The starting design is a 123-residue nanobody (VHH) set against a Knr4/Smi1-like domain-containing protein from Actinomycetes. Every structure and every effect on binding described here is predicted by computation, not measured.

Target sequence: MYKCMRARPLRSGSVSGHSSPLPHRNCATFADDGETAYAGSSGRRMLTMVDPVDAAELLIALVRENEDIANHGDGCDEAALAVVEDQLGRPLPPSYRRLIEEFGTWDLAGQEFLGVYRGEAPGGAVLGSGVETLVARAQYGLPADLVITALDGAGGLVVLDAAAPWGRGEYPVLGWTPGTTGRDLPRLADDFGNYALWASRRAVARRRGLAPSDL

Starting nanobody: QVQLQESGGGLVQPGGSLRLSCAASGDTSNILSVGWYRQAPGHQRELVAVKNIRFFIFYTESVKGRFTISRDNARKMVYLQMNSLKPEDTAVYYCNAVVLYGTPDNVGVYAYWGQGTQVTVSS

Here is the predicted structure of the unmutated complex.
């Protein structure tokens, strides 16, 4: 039996899908909140930027320390990961792969990540980032080099730019909305691990009335 | 295989309402996402609305607040409720479904299309 995540319905969300993004949320304004030392805004980076896989390990710890406000599976087998990488024609980045191996699909304090999981329906089909990327390409024009990992909570998508691998196979993280033209997309982070850790710390802090730096 | 058949189009005055229906038949148990497109004369087909089973609901900007996509799995129906219709909504409307296929370890997706239903908004 495959060790895959508990599937749960994603919240219904509206996506602002015009050719021209209107709201700041679709362009990822995350650099505003408590990130002056750590934000990905122009020239202001964490002085102690964490290796992307180390950031994934920190996020794993954060999820396990906050199980009361998290949902996740028990990881995913190598066969399911291979299916997704074959579907995409690219490897998943090491930081995303590490989190998928631990949790499959997960959410923490309302921040949801697609991951890779098998559905509860008969057949146990491999779902998550692979299938959702294929759907987006077929139905709403996602460029072939972009890979979906999450919703941004404001009607946009959190995507990996697989055309620009760096380091040990990490990809930049961009914002994307159906109807977007061109490739001048907002850059949310340099890699998935640090993006996901940052987003999750903010979500936990907001849920618990804390500052992100207290985590 | 999935077959899609639209109905419910017609002539309506500006400000009026229509409800489009799309009946799905065949192997419908693996439909992952449904949507509506439209094509006006002389224009390319454009996305109007999407309802993903696990992902999100999307509306193109010109229809937000006026149109609502919905799905009735028991009846195998997809709907587009169109309110406050405007002349620029005049188009052929197409139902679309993206279907999961394959085996658990070798999955892919296919898109299926209906033949379309005409909506005409004129004073």
């Amino acid at each position: 039996m495959y060790k895959c995540m508990r599937a749960r319905p994603l919240r219904s969300g509206s996506v602002s899908g015009h050719s021209s993004p209107l709201p700041h949320r679709n362009c990822a304004t995350f650099a505003d909140d408590g990130e002056t030392a750590y934000a990905g805004s122009s020239g202001r980076r964490m002085l102690t930027m964490v290796d992307p896989v180390d950031a994934a390990e920190l996020l794993i710890a954060l999820v396990r320390e906050n199980e009361d406000i998290a949902n996740h599976g028990d990881g995913c087998d190598e066969a399911a990961l291979a299916v997704v990488e074959d579907q995409l024609g690219r490897p998943l980045p090491p930081s995303y792969r590490r989190l998928i191996e631990e949790f499959g699909t997960w959410d923490l304090a309302g921040q949801e990540f697609l991951g890779v999981y098998r559905g509860e329906a008969p057949g146990g089909a491999v779902l998550g980032s692979g299938v959702e990327t294929l759907v987006a390409r077929a139905q709403y024009g996602l460029p072939a080099d972009l890979v979906i990992t999450a919703l941004d909570g404001a009607g946009g998508l959190v995507v990996l730019d697989a055309a620009a691998p760096w380091g040990r196979g990490e990809y930049p993280v961009l914002g994307w909305t159906p109807g977007t033209t061109g490739r001048d997309l907002p850059r949310l982070a340099d890699d998935f691990g640090n993006y996901a850790l940052w987003a999750s710390r903010r979500a936990v802090a907001r849920r618990r009335g804390l500052a992100p730096s207290d985590l | 295989q999935v077959q899609l058949q639209e109905s419910g189009g017609g002539l309506v005055q500006p400000g009026g309402s229509l409800r489009l229906s799309c009946a799905a038949s065949g192997d419908t148990s693996n439909i992952l996402s449904v949507g509506w497109y439209r094509q006006a004369p002389g224009h390319q087909r454009e996305l109007v609305a999407v309802k993903n089973i696990r992902f999100f609901i999307f509306y193109t900007e010109s229809v937000k607040g006026r149109f609502t996509i919905s799905r009735d799995n028991a009846r195998k129906m997809v709907y587009l409720q169109m309110n406050s219709l405007k002349p620029e909504d005049t188009a052929v409307y197409y139902c679309n479904a993206v279907v999961l296929y394959g085996t658990p370890d070798n999955v892919g997706v296919y898109a299926y299309w209906g033949q379309g239903t005409q909506v005409t908004v004129s004073s």

Numbering runs sequentially along each chain, not by an antibody scheme. The binder gathers around the target helix spanning Val131 to Tyr140. Its Ser33 and Asn96 hydrogen-bond to target Gln139, and framework Tyr37 bonds to that residue's backbone, while binder Leu32, Leu47, Val50, Val98, Leu100 and Val109 lie along the helix. In CDR2, Phe56 meets target Tyr140, Leu151, Leu157 and Pro178. In CDR3, Asp105 forms a salt bridge with target Arg118, and the Val107 backbone bonds to target Gln87. Each step alters the best design so far, called the parent sequence.

Is N52Q a favourable substitution, given that Asn52 in CDR2 hydrogen-bonds to target Glu132? No, it is predicted to be unfavourable. Gln52 keeps that bond, adds one to target Tyr140 and rests against Val135 and Tyr140, while binder Phe55 reaches target Glu112. The binder also moves, so the longer amide may fit only at a cost to the overall seating.

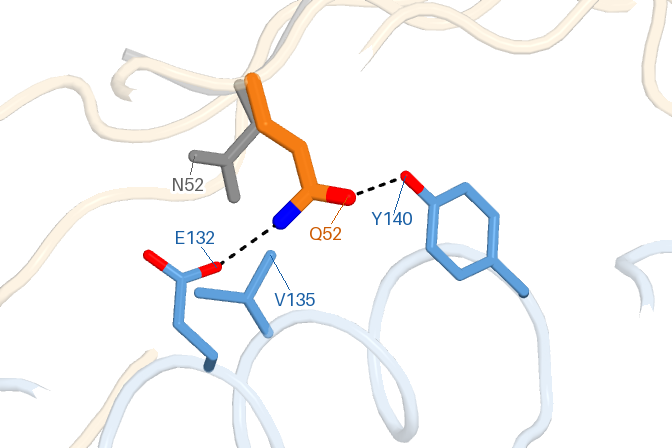
N52Q, with the old side chain in gray, the new one in orange, and target Glu132, Val135 and Tyr140 in blue. In every panel, a dashed line is a polar contact in that particular model; the text counts only contacts that most of the models share.

Leu100 in CDR3 rests on target Val131. How does L100N compare with the parent sequence? It probably underperforms. Asn100 only grazes target Leu127 and Val131, and the binder resettles. Its Val107 gains packing, but the Asp105 salt bridge goes, as do the contacts of Arg54 with target Tyr117 and Phe56 with target Leu157. A polar amide seems a poor partner for this nonpolar patch.

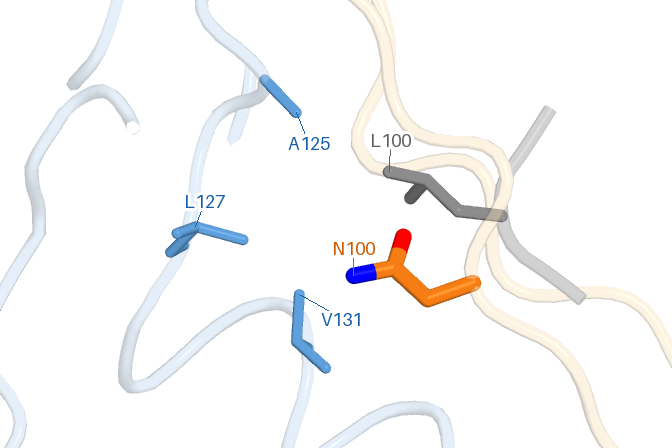
L100N beside target Ala125, Leu127 and Val131.

Val98 in CDR3 lies against target Val135 and Gln139. Is the V98W variant a tighter or a looser binder? Looser, by prediction. Trp98 touches target Ala138 and Gln139 but leaves Val135. Although binder Val109 picks up Val135 and Arg54 meets target Leu114, the indole is probably too bulky to sit against the helix as valine does.

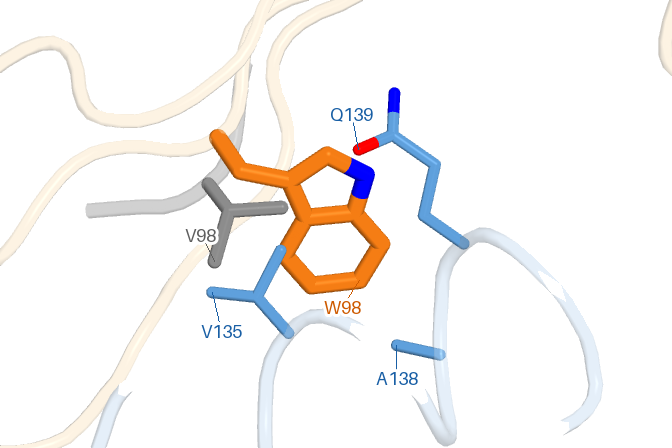
V98W with target Val135, Ala138 and Gln139.

True or false: would T103V, at a CDR3 threonine with no lasting target contact, raise affinity? True, predicted affinity rises, and T103V joins the parent sequence. Val103 has no lasting contact either, though binder Val109 now reaches target Val135. The contacts do not clearly explain the gain, which may come from the way the loop settles.

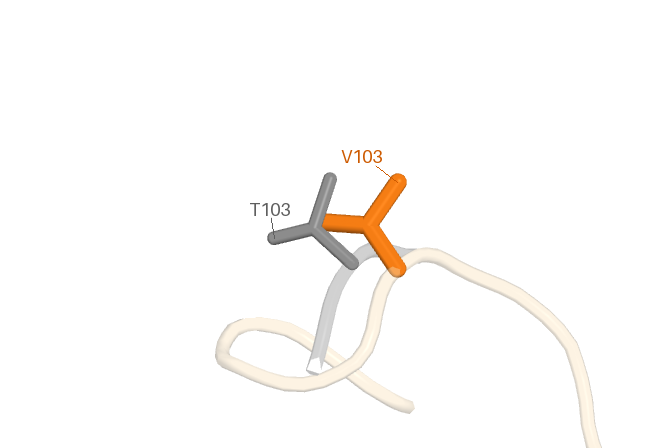
T103V, with no target residue near enough to be drawn.

In CDR2, Arg54 now forms a salt bridge with target Glu112, and Phe58 covers target Thr177 and Pro178. Does R54Y/F58I improve binding? No, modelled binding is far worse. Tyr54 hydrogen-bonds to target Tyr117 and touches Arg6 and Glu132, while Ile58 meets target Tyr140 and Pro178. The binder moves, and its Phe56 lets go of target Tyr140, Leu157 and Pro178. The lost charge pair and disturbed packing may both matter, but neither substitution can be singled out.

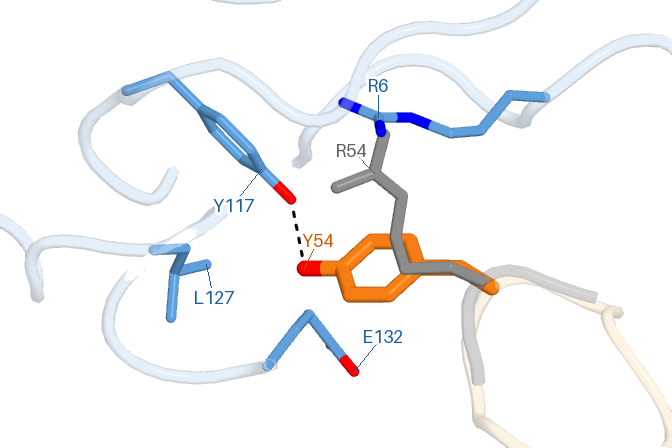
R54Y near target Arg6, Tyr117, Leu127 and Glu132, with the old binder laid onto the new pose.

Could F58L alone, replacing the ring that covers target Thr177 and Pro178, be a favourable change? No, the prediction is unfavourable. Leu58 touches target Tyr140, Gly155, Leu157 and Pro178, but binder Phe56 loses Pro178, and Val107 loses target Gln87 and Ala125. Leucine appears to intrude on the patch Phe56 already occupies, so its new contacts need not be a net gain.

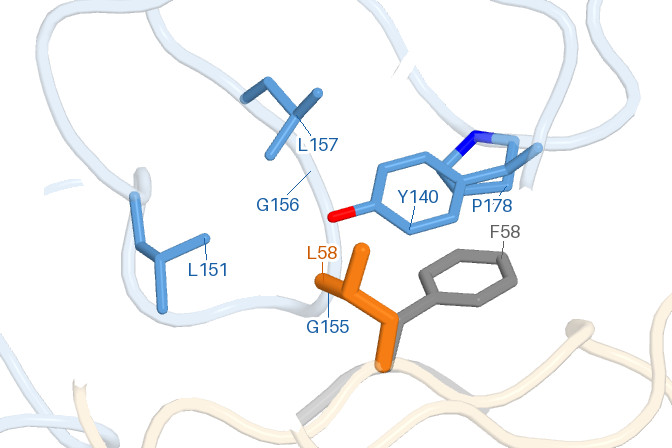
F58L near target Tyr140, Gly155, Leu157 and Pro178, with the old binder superimposed on the new pose.

Val50 in CDR2 contacts target Gln139 and Tyr140, and Ala111 in CDR3 just brushes target Ala138. Does V50I/A111P bind more tightly or more loosely than the parent sequence? More tightly, as computed, and both substitutions are carried forward with T103V. Ile50 spans target Tyr140 and Pro178, and Pro111 settles against Ala138. Modestly larger nonpolar groups may fill gaps, and proline may stiffen the loop, but their separate shares are unknown.

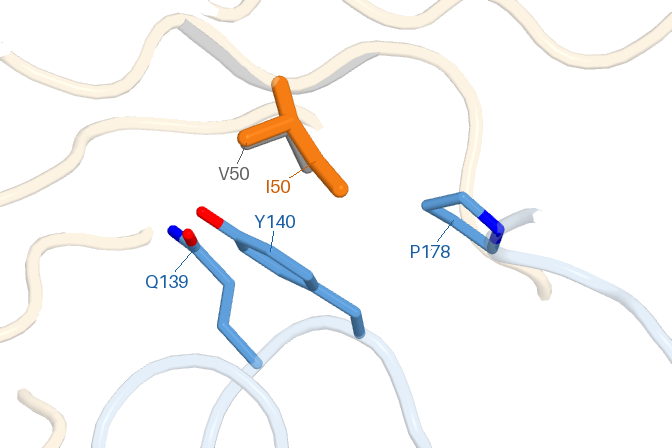
V50I near target Gln139, Tyr140 and Pro178, with the old binder laid onto the new pose.

Binder Ile50 touches target Tyr140 and Pro178, and Phe58 touches Thr177 and Pro178. True or false: would I50V/F58L boost affinity? False, predicted affinity falls steeply. Val50 returns to target Gln139 and Tyr140, and Leu58 again takes up Tyr140, Gly155, Leu157 and Pro178. In the altered pose, binder Phe56 loses Tyr140 and Pro178, and Val107 loses its bond to target Gln87. Shrinking both neighbours plausibly undermines the CDR2 hydrophobic cluster.

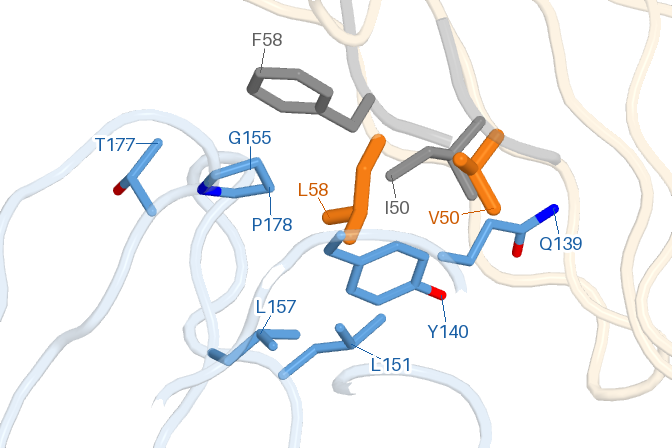
I50V/F58L among target Gln139, Tyr140, Leu157, Thr177 and Pro178.

Does F58N, which puts an amide where the ring meets target Thr177 and Pro178, make for better binding? No, binding is expected to be much worse. Asn58 keeps only Pro178. Binder Ile50 adds target Gln139, while Pro104 loses target Gly124. Taken with the leucine result, this suggests that the site prefers a broad aromatic face to a smaller group, polar or not.

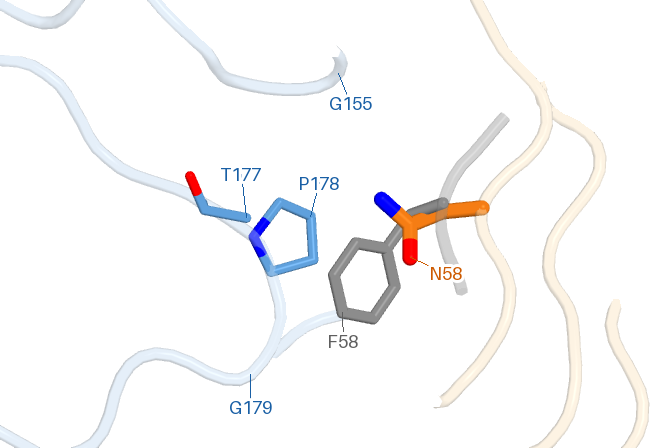
F58N beside target Gly155, Thr177, Pro178 and Gly179.

With binder Phe58 on target Thr177 and Pro178, and Val98 on target Val135 and Gln139, would you call F58I/V98Y favourable? No, it is computed to be strongly unfavourable. Ile58 meets target Tyr140 and Pro178, while Tyr98 lies against Ala138 and Gln139 and bonds to the Ala138 backbone. The binder repositions, parting Phe56 from target Pro178 and Val107 from its bond to Gln87. Both substitutions resemble earlier losses, so both may contribute.

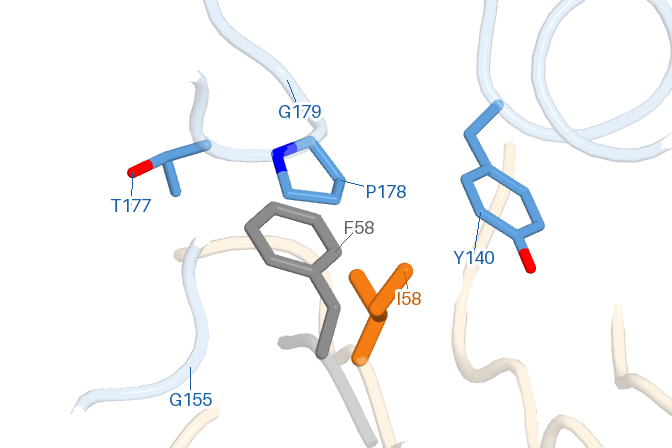
F58I with target Tyr140, Thr177 and Pro178.

In CDR1, Ile31 makes no persistent target contact and Leu32 leans on target Val135. How does I31K/L32I measure up to the parent sequence? It probably falls short. Lys31 finds no steady partner, Ile32 still touches Val135, and binder Arg54 gains packing against target Tyr117. These contacts leave the loss unexplained, though the added charge or altered branching could disturb the loop.

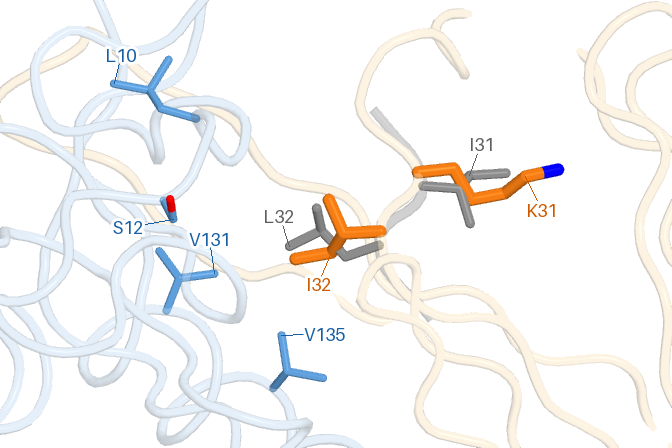
I31K/L32I near target Leu10, Ser12, Val131 and Val135.

Binder Ile50 sits on target Tyr140 and Pro178, while Asp105 touches target Val83 and pairs with Arg118. Is I50V/D105G a tighter or a looser binder? It is predicted to be far looser. Val50 falls back to Gln139 and Tyr140, and Gly105 scarcely reaches Val83. As the binder shifts, Phe58 leaves target Thr177, and Pro104 loses target Gly124 and its backbone bond to Val126. Removing the salt bridge may unmoor CDR3, although the smaller residue at position 50 could share the blame.

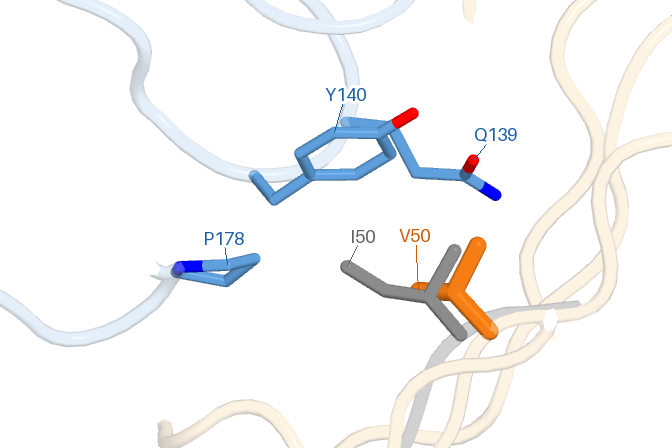
I50V beside target Gln139, Tyr140 and Pro178.

Pro104 in CDR3 lies over target Gly123 and Gly124 and bonds backbone to backbone with Val126. Does P104H improve binding? No, predicted binding stays about the same, and proline is retained. His104 keeps the Val126 bond and adds hydrogen bonds to the backbone of Gly123, which binder Val103 now also touches. These gains may merely offset the loss of proline's rigidity and its Gly124 contact.

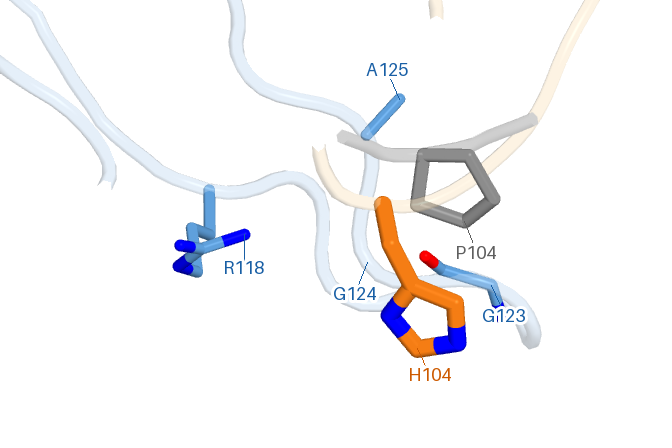
P104H with target Arg118, Gly123, Gly124 and Ala125.

Might L100I, which replaces the leucine on target Val131 with its isomer, be favourable? No, it is modelled as unfavourable. Ile100 still touches Val131, but the binder moves and its Val107 loses the backbone bond to target Gln87. Since asparagine also fares worse here, leucine's shape probably matters as well as its nonpolar character.

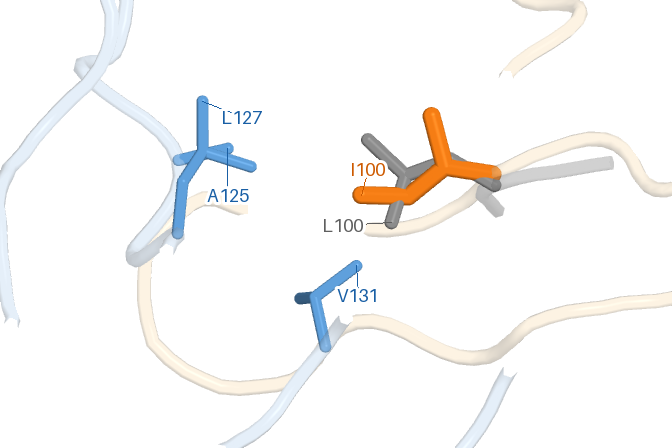
L100I near target Ala125, Leu127 and Val131.

Phe55 in CDR2 has no stable contact with the target. How does F55G fare against the parent sequence? It probably outperforms it, and the substitution is kept. Gly55 only skims target Leu151, but neighbouring binder Phe56 gains contact with target Gly156. Dropping an idle ring, or freeing the backbone, may let Phe56 seat more closely.

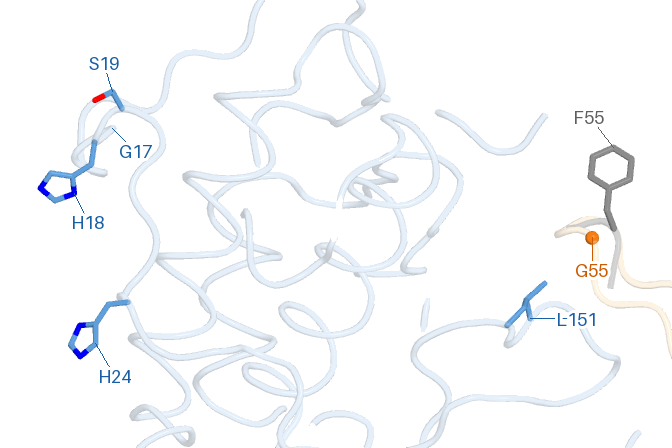
F55G near target Gly17, His18, Ser19, His24 and Leu151.

The best design overall carries V50I/F55G/T103V/A111P. It is predicted to bind far better than the starting design, and its interface is modelled with confidence.

Final sequence: QVQLQESGGGLVQPGGSLRLSCAASGDTSNILSVGWYRQAPGHQRELVAIKNIRGFIFYTESVKGRFTISRDNARKMVYLQMNSLKPEDTAVYYCNAVVLYGVPDNVGVYPYWGQGTQVTVSS

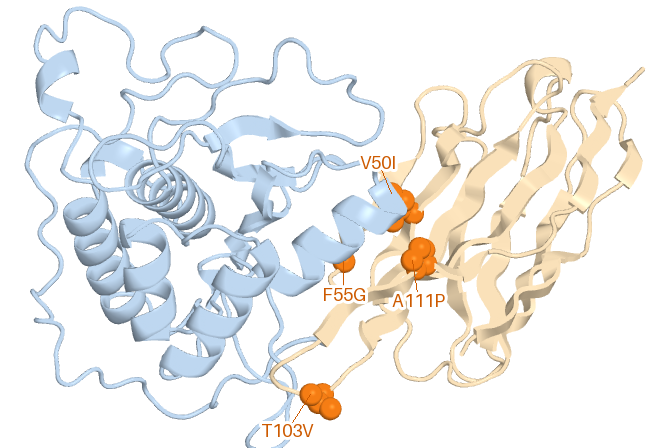
The whole final complex, with the target in pale blue, the binder in pale orange and the side chains that differ from the start as orange spheres.

For this target, the predictions favour a binder that wraps the Val131 to Tyr140 helix in aliphatic side chains of modest size: Leu32, Ile50, Val98, Leu100 and Val109. Polar groups complete that grip, with binder Ser33, Tyr37 and Asn96 bonding to target Gln139, and the short Asn52 to Glu132 and Tyr140. The target surface around Leu157 and Pro178 is covered by the aromatic Phe56 and Phe58, apparently helped by glycine at binder position 55. Charges are matched by Arg54 facing target Glu112 and Asp105 facing target Arg118. In CDR3, Pro104 and Val107 supply backbone hydrogen bonds, valine is preferred to threonine at 103, and Pro111 is favoured in company with Ile50. Several of these positions are never varied alone, so their importance is inferred from contacts.

The predictions disfavour trading the Phe58 ring for a smaller group, placing a bulky aromatic at 98, lengthening Asn52, and making Leu100 polar or differently branched. The paired substitutions that remove Arg54 or Asp105 also fare poorly, as does I31K/L32I. New contacts at a substituted residue are a weak guide, especially when they come with a shifted binder, a loosened Phe56 or a lost CDR3 anchor.